# Fitting a nanobody to a Bacillales adhesin

This site on a Bacillales adhesin poses a mixed chemical problem. Nonpolar side chains from a helix and neighboring strands lie beside backbone groups that need hydrogen-bond partners, with acidic residues nearby. A binder has to cover the greasy surface without stranding the polar groups.

Target sequence: MTITDEAREFIEKMMKEAGVSTLRIGYAGAGCCGPSYQLSLEKPQENDAVSLVNEVEVAVDPQVADQVSGLTLGYIQDEQGAGLTMSGGSSCC

Starting nanobody (VHH): QLQLVESGGGLVQAGGSMRLSCAASRNIRFYEMGWHRQAPGKQRELVAKIVNVLIYSADSVKGRFTISRDNTKNTVYLQMNSLKVEDTAVYYCAASRYEYDETYWGQGTQVTVSS

Co-folded model of the target and the binder:
């Protein structure tokens, strides 16, 4: 899993607002291409795999670990707005 | 000018479920969308927020409330489960743009949880 410097800055801003210092990637149910995942700012759960990615503490639910291993969190800006992006993941739907 | 219209509020028994909707007048893909609530005599507090692919919620509702959105309908949802009397409040939809100091609010929808 990779987090760009720009994505890290955005995540840190949101962590201040939320009062939480962990990015959790949780199981979000079955999707068209297998397990779905969801990014949230919350404390790690007991069985999560916790690591530091570009100075961001990341907790990954084991059920989605394979889906997340190649995931890159990036950041884009354009005239319509700005926000986090994800690449390396799959979404059939 | 982004307009937000909340719906889905009402009376529900404790332990019950309710889903709030927030319809936006424009594309919300890159807006920070959130739900806040204000009980009588209390300060407005953040309930849940969704920023593109990232979600988070207040500790008091974590595990019970889920924020989601449908960009094709320009709509944000708040699924509220295991409702408690303490959840009684006016719920407001909010939208802001990343790195702009501009927040749009709906007029609110009342949620009342009876014991």

Every structure and binding outcome here is a prediction, with no experimental measurement behind it. Numbering is sequential along each chain, not by an antibody scheme. Each variant makes substitutions in the incumbent, the best binder so far, and is compared with it.

## The flanking loops, CDR3 and CDR1

Q: Does R to H at position 97, with Y to F at position 98, give better affinity than the starting design has?

A: No, predicted affinity is poorer. In the incumbent, R97 hydrogen-bonds to the backbone of target E79, and Y98 rests against target F10. The variant cannot be placed reliably on the target, so neither substitution can be singled out.

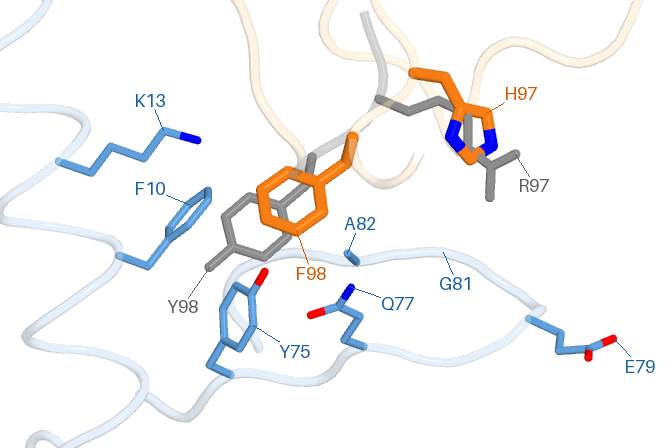
R to H at position 97 and Y to F at position 98 near target F10, K13 and E79, with old side chains gray, new ones orange and target residues blue. In every panel, a dashed line is a polar contact in that particular model; the text follows the consensus of the predictions, so the two can differ.

Q: With F to V at position 30 and N to H at position 52, is binding stronger or weaker?

A: Weaker, by prediction. Binder F30 lies against target I76, Q80 and G81, while binder N52 hydrogen-bonds to the backbone of target L84. This variant's placement is also too uncertain to show what replaces those contacts.

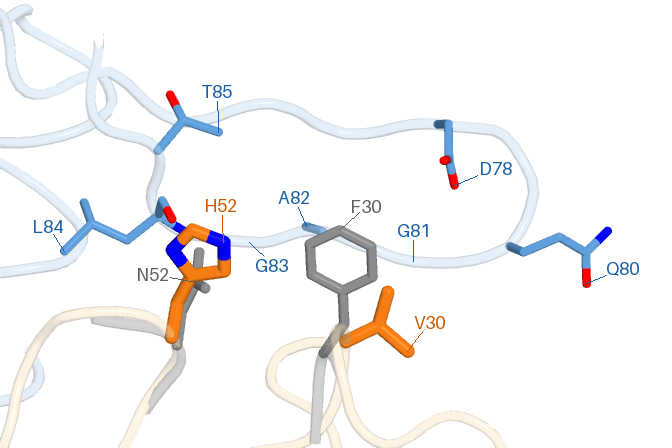
F to V at position 30 and N to H at position 52, near target Q80, G81 and L84.

Q: Is R to P at position 29 deleterious to binding?

A: No, it is predicted to be neutral. Neither residue keeps a steady hold on the target, and a new hydrogen bond from binder E99 to target Q77 brings no evident benefit. The starting design remains the incumbent.

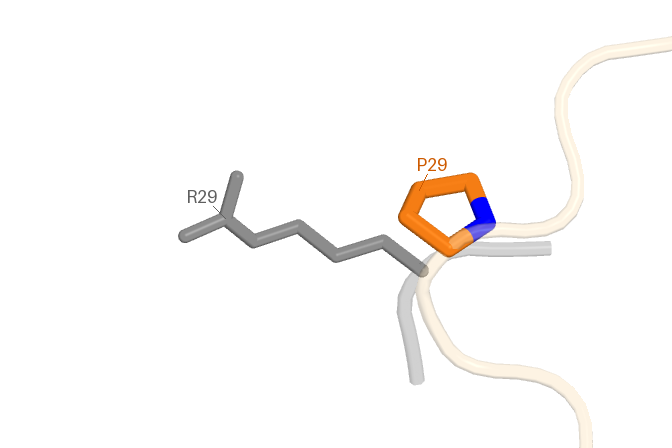
R to P at position 29, with no target residue close enough to draw.

## CDR2 and the nonpolar patch

Q: Does V to W at position 51 improve affinity?

A: Yes, predicted affinity is better, and the substitution is kept. Valine touches only target F10, whereas tryptophan also reaches target M14 and L41. Covering more nonpolar surface probably helps. Elsewhere, target E17 loses both an unfavorable approach by binder E32 and a salt bridge with binder K49.

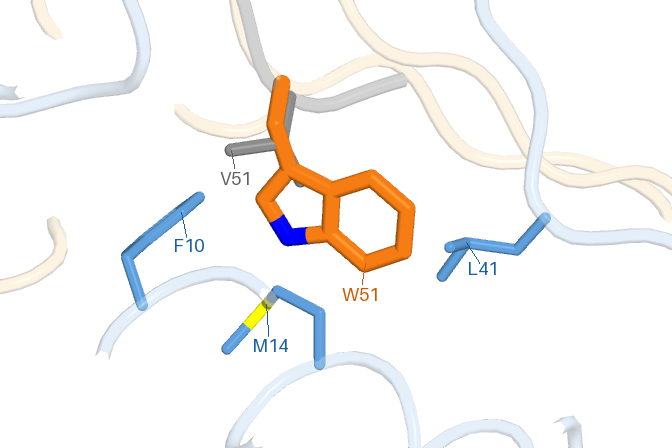
V to W at position 51, with target F10, M14 and L41.

Q: Which word fits binding after L to I at position 54 and Y to R at position 100: stronger or weaker?

A: Stronger, as modelled, and both carry forward. Isoleucine keeps leucine's contacts with target L39, S40, L41 and L84 and adds target I11, M14 and L23. Binder K49 also regains its salt bridge. Position 100 has no lasting contact either way, so a better fit at 54 is plausible, though no variant isolates it.

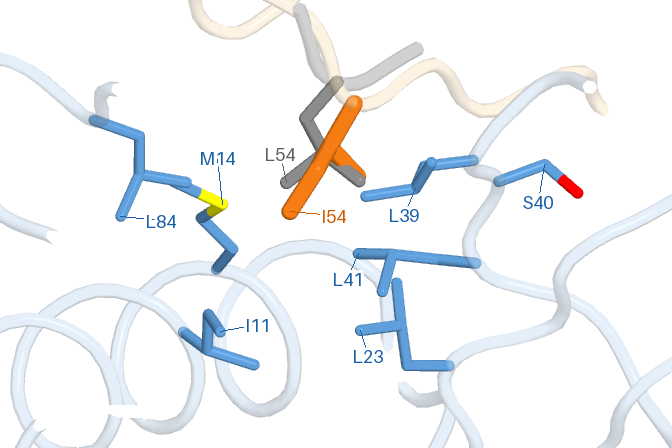
L to I at position 54, among target I11, M14, L23, L39, L41 and L84.

## The acidic loop and the helix end

Q: Is F to R at position 30 deleterious?

A: No, its computed effect is neutral, and phenylalanine stays. The ring lies against target Q80, G81 and A82. Arginine gives up the last of these but forms a salt bridge with target D78 and a hydrogen bond to the backbone of target G81. Gains and losses may cancel.

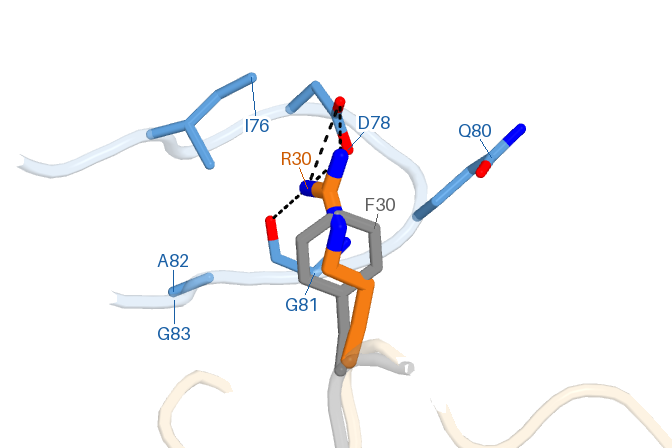
F to R at position 30, beside target D78, Q80, G81 and A82.

Q: Does Y to T at position 56 give better affinity than the incumbent has?

A: No, predicted affinity is far poorer. Tyrosine leans on target A18 in the helix, while threonine touches target L41 instead. The short side chain probably cannot cover this edge of the site, although that exchange hardly explains so large a loss.

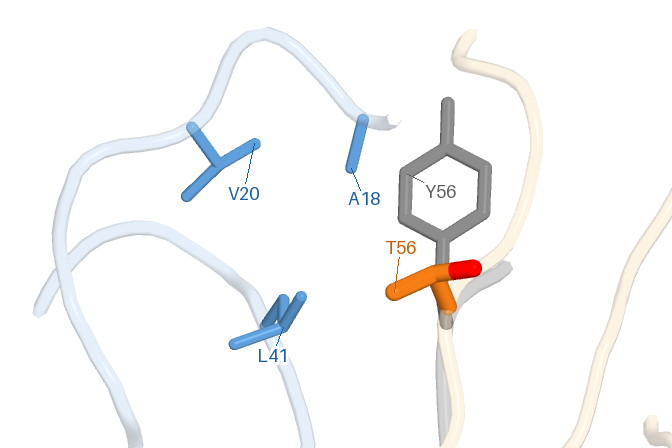
Y to T at position 56, with target A18, V20 and L41.

## Between the helix and the strand

Q: Is binding stronger or weaker with R to L at position 29 and N to F at position 52?

A: Stronger, by prediction, making this variant the incumbent. Leucine drops a hydrogen bond that arginine now makes to target Q80. Phenylalanine gives up asparagine's hydrogen bond to the backbone of target L84, still touches that residue, and adds target F10 and G83. Nonpolar burial may outweigh the lost bonds, but the gain belongs to the pair.

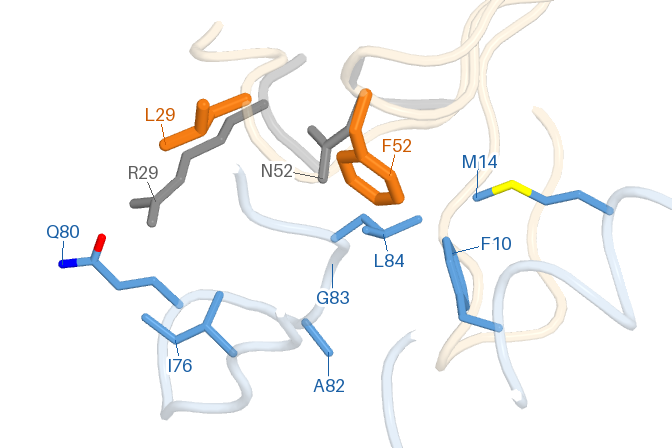
R to L at position 29 and N to F at position 52, with target F10, Q80, G83 and L84.

Q: Is F to R at position 52 deleterious?

A: Yes, predicted binding falls sharply. Arginine keeps the contact with target G83 but loses target F10 and L84. A flexible, charged side chain is probably costly to bury beside these nonpolar residues.

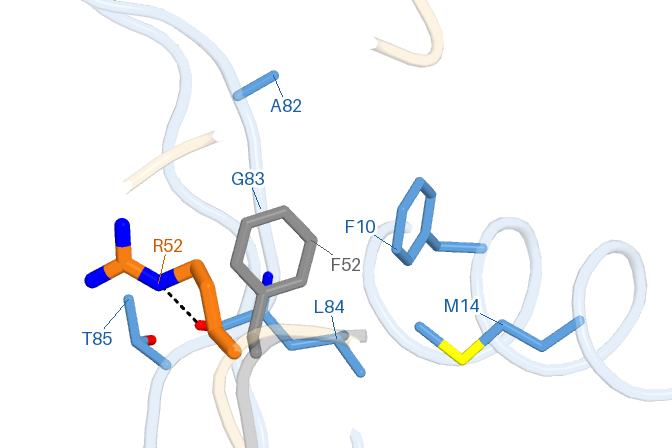
F to R at position 52, near target F10, G83 and L84.

## The strand edge and its surroundings

Q: Does F to L at position 30, with I to H at position 55, improve affinity?

A: No, computed affinity is poorer. Leucine reaches only target G81, letting go of target Q80 and A82. Histidine preserves the backbone pairing with target L39 and L41 and adds a hydrogen bond to the former, but loses contact with target S40. Binder V53 also loses its backbone bond to target Q38. Either substitution could be responsible.

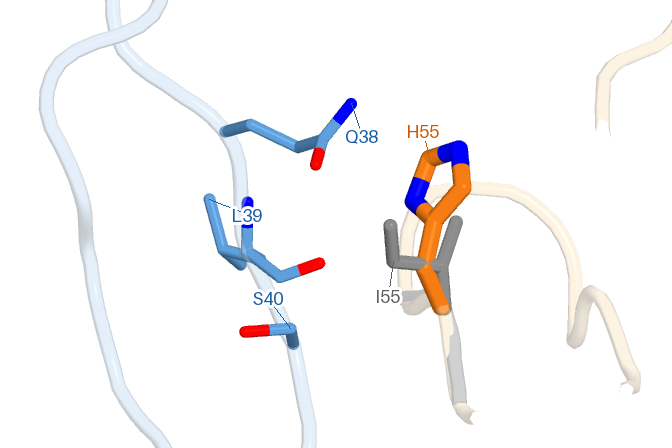
I to H at position 55, along target Q38, L39 and S40.

Q: Do F to M at position 30 and E to Y at position 32 make binding stronger or weaker?

A: Weaker, as modelled. Tyrosine removes a negative charge near target E17 and meets target F10, which looks favorable. Methionine, however, touches only target G81, as leucine does. Thinner coverage of that loop may be the cost, though the two effects are not separated.

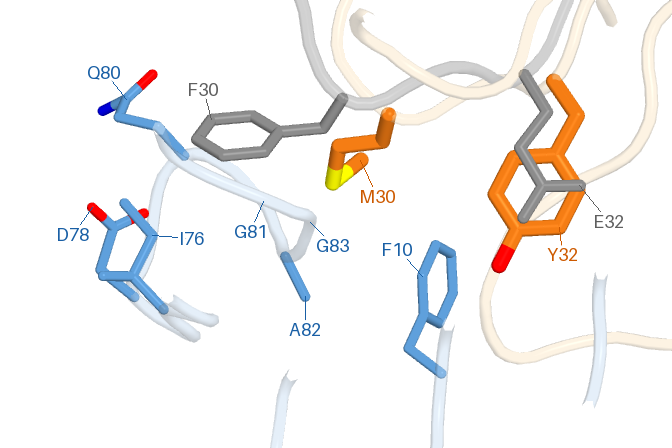
F to M at position 30 and E to Y at position 32, with target F10, Q80, G81 and A82.

Q: Is E to K at position 99 deleterious?

A: No, it is expected to be neutral and is not kept. Glutamate only grazes target A82, and lysine finds no steady partner. Reversing a charge probably matters little at so peripheral a position.

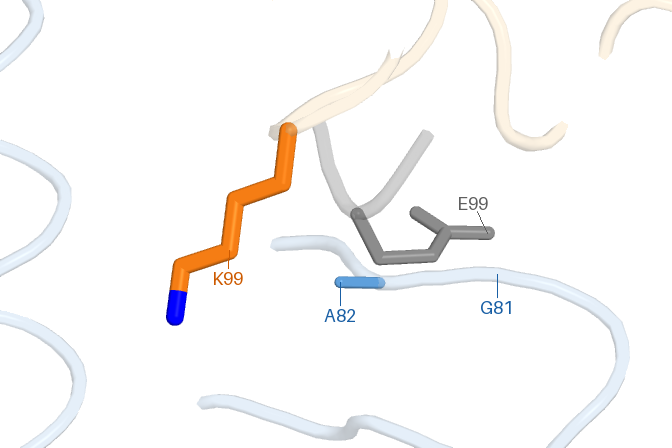
E to K at position 99, near target G81 and A82.

Q: Does F to I at position 30, with F to Q at position 52, give better affinity?

A: No, predicted affinity is poorer. Isoleucine merely brushes target Q80 and G81. Glutamine loses target F10 and only skims target A82, G83 and L84. Replacing both rings appears to loosen the fit in two places.

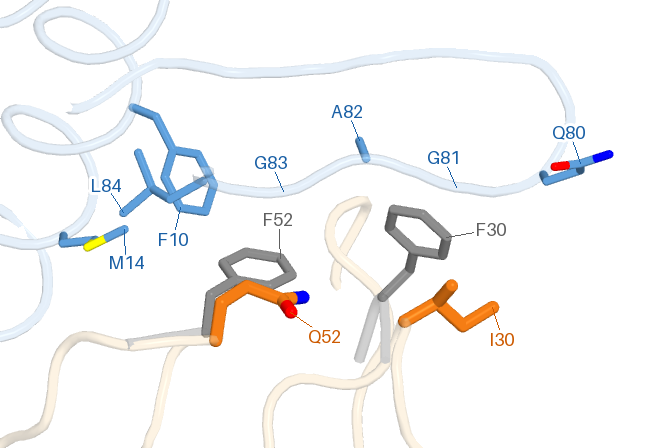
F to I at position 30 and F to Q at position 52, with target F10, Q80, G81 and L84.

Q: Is binding stronger or weaker after V to G at position 53?

A: Neither; it is predicted to be about equal, and valine stays. Glycine loses the contact with target M86 but retains the backbone hydrogen bond to target Q38, suggesting that the side chain contributes little.

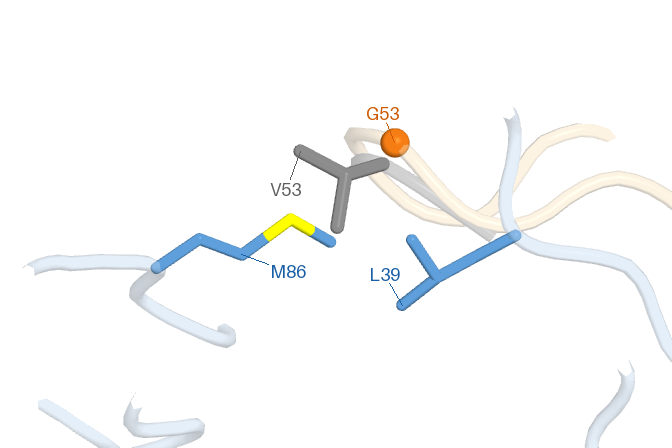
V to G at position 53, near target L39 and M86.

## The nonpolar patch and the adjoining loop

Q: Is F to H at position 52 deleterious?

A: No, it is neutral by prediction, and the incumbent stands. Histidine meets target F10, G83 and L84, just as phenylalanine does. Set against the arginine variant, this suggests that a flat ring suits the spot even when it is somewhat polar.

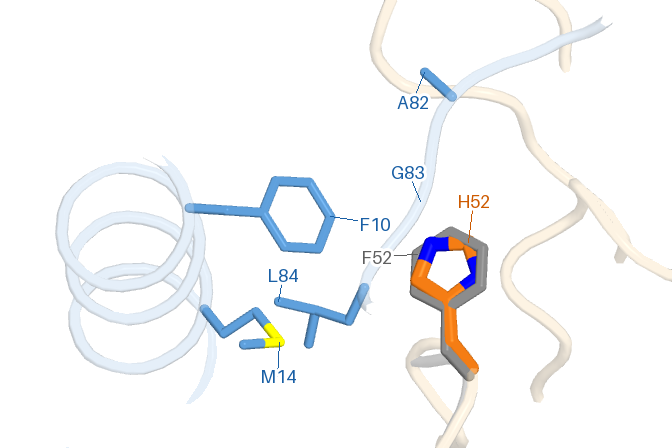
F to H at position 52, with target F10, G83 and L84.

Q: Does F to R at position 30 improve affinity in the present incumbent?

A: Yes, predicted affinity is better, and the substitution is kept. Arginine again trades contact with target A82 for a salt bridge to target D78, while staying against target Q80 and G81. Binder F52 now also reaches target M14. The earlier, neutral variant lacks binder L29 and F52, so the benefit may depend on those neighbors.

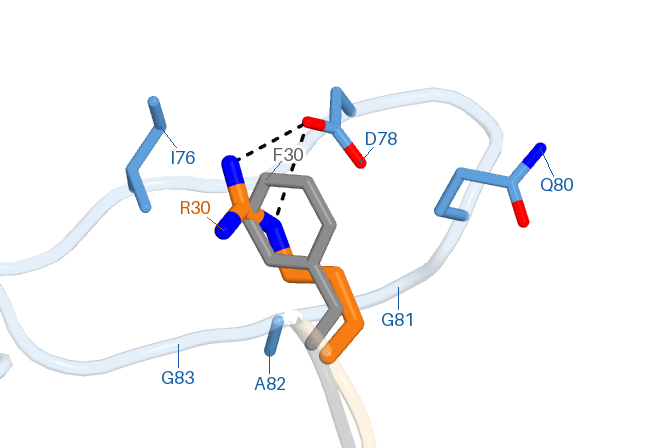
F to R at position 30, beside target D78, Q80 and G81.

## The whole interface

That last variant is the best overall. It carries L29, R30, W51, F52, I54 and R100, has a confidently modelled interface, and is predicted to bind far better than the starting design.

Final sequence: QLQLVESGGGLVQAGGSMRLSCAASRNILRYEMGWHRQAPGKQRELVAKIWFVIIYSADSVKGRFTISRDNTKNTVYLQMNSLKVEDTAVYYCAASRYERDETYWGQGTQVTVSS

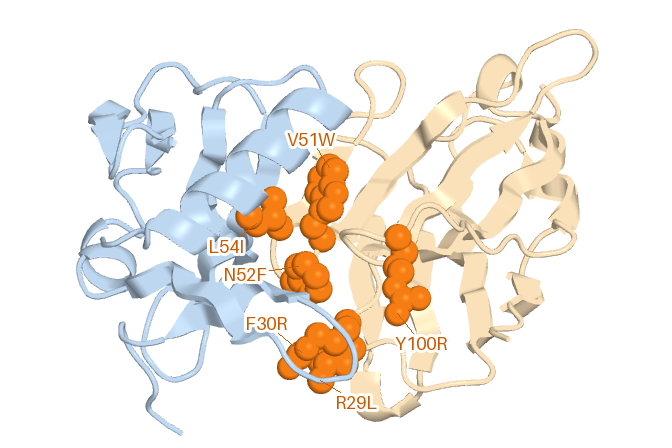
The final complex, with the target pale blue, the binder pale orange and side chains that differ from the start as orange spheres.

The predictions favor an interface carried by CDR2, with nonpolar side chains covering target F10, M14, L41 and L84. That means tryptophan at binder position 51, a flat ring at 52, probably isoleucine at 54, and tyrosine at 56 against the helix end. The backbones of binder residues 53 and 55 bond to the target strand from Q38 to L41, while the side chain at 53 seems dispensable.

At the rim, the predictions favor positive charges facing acids: binder K49 at target E17 and, in the final context, binder R30 at target D78. Binder R97 and Y98 are best retained, since replacing them together lowers predicted binding. The clearest things to avoid are arginine at 52 and threonine at 56. Aliphatic residues at 30 are also suspect, although each appears only alongside a second substitution.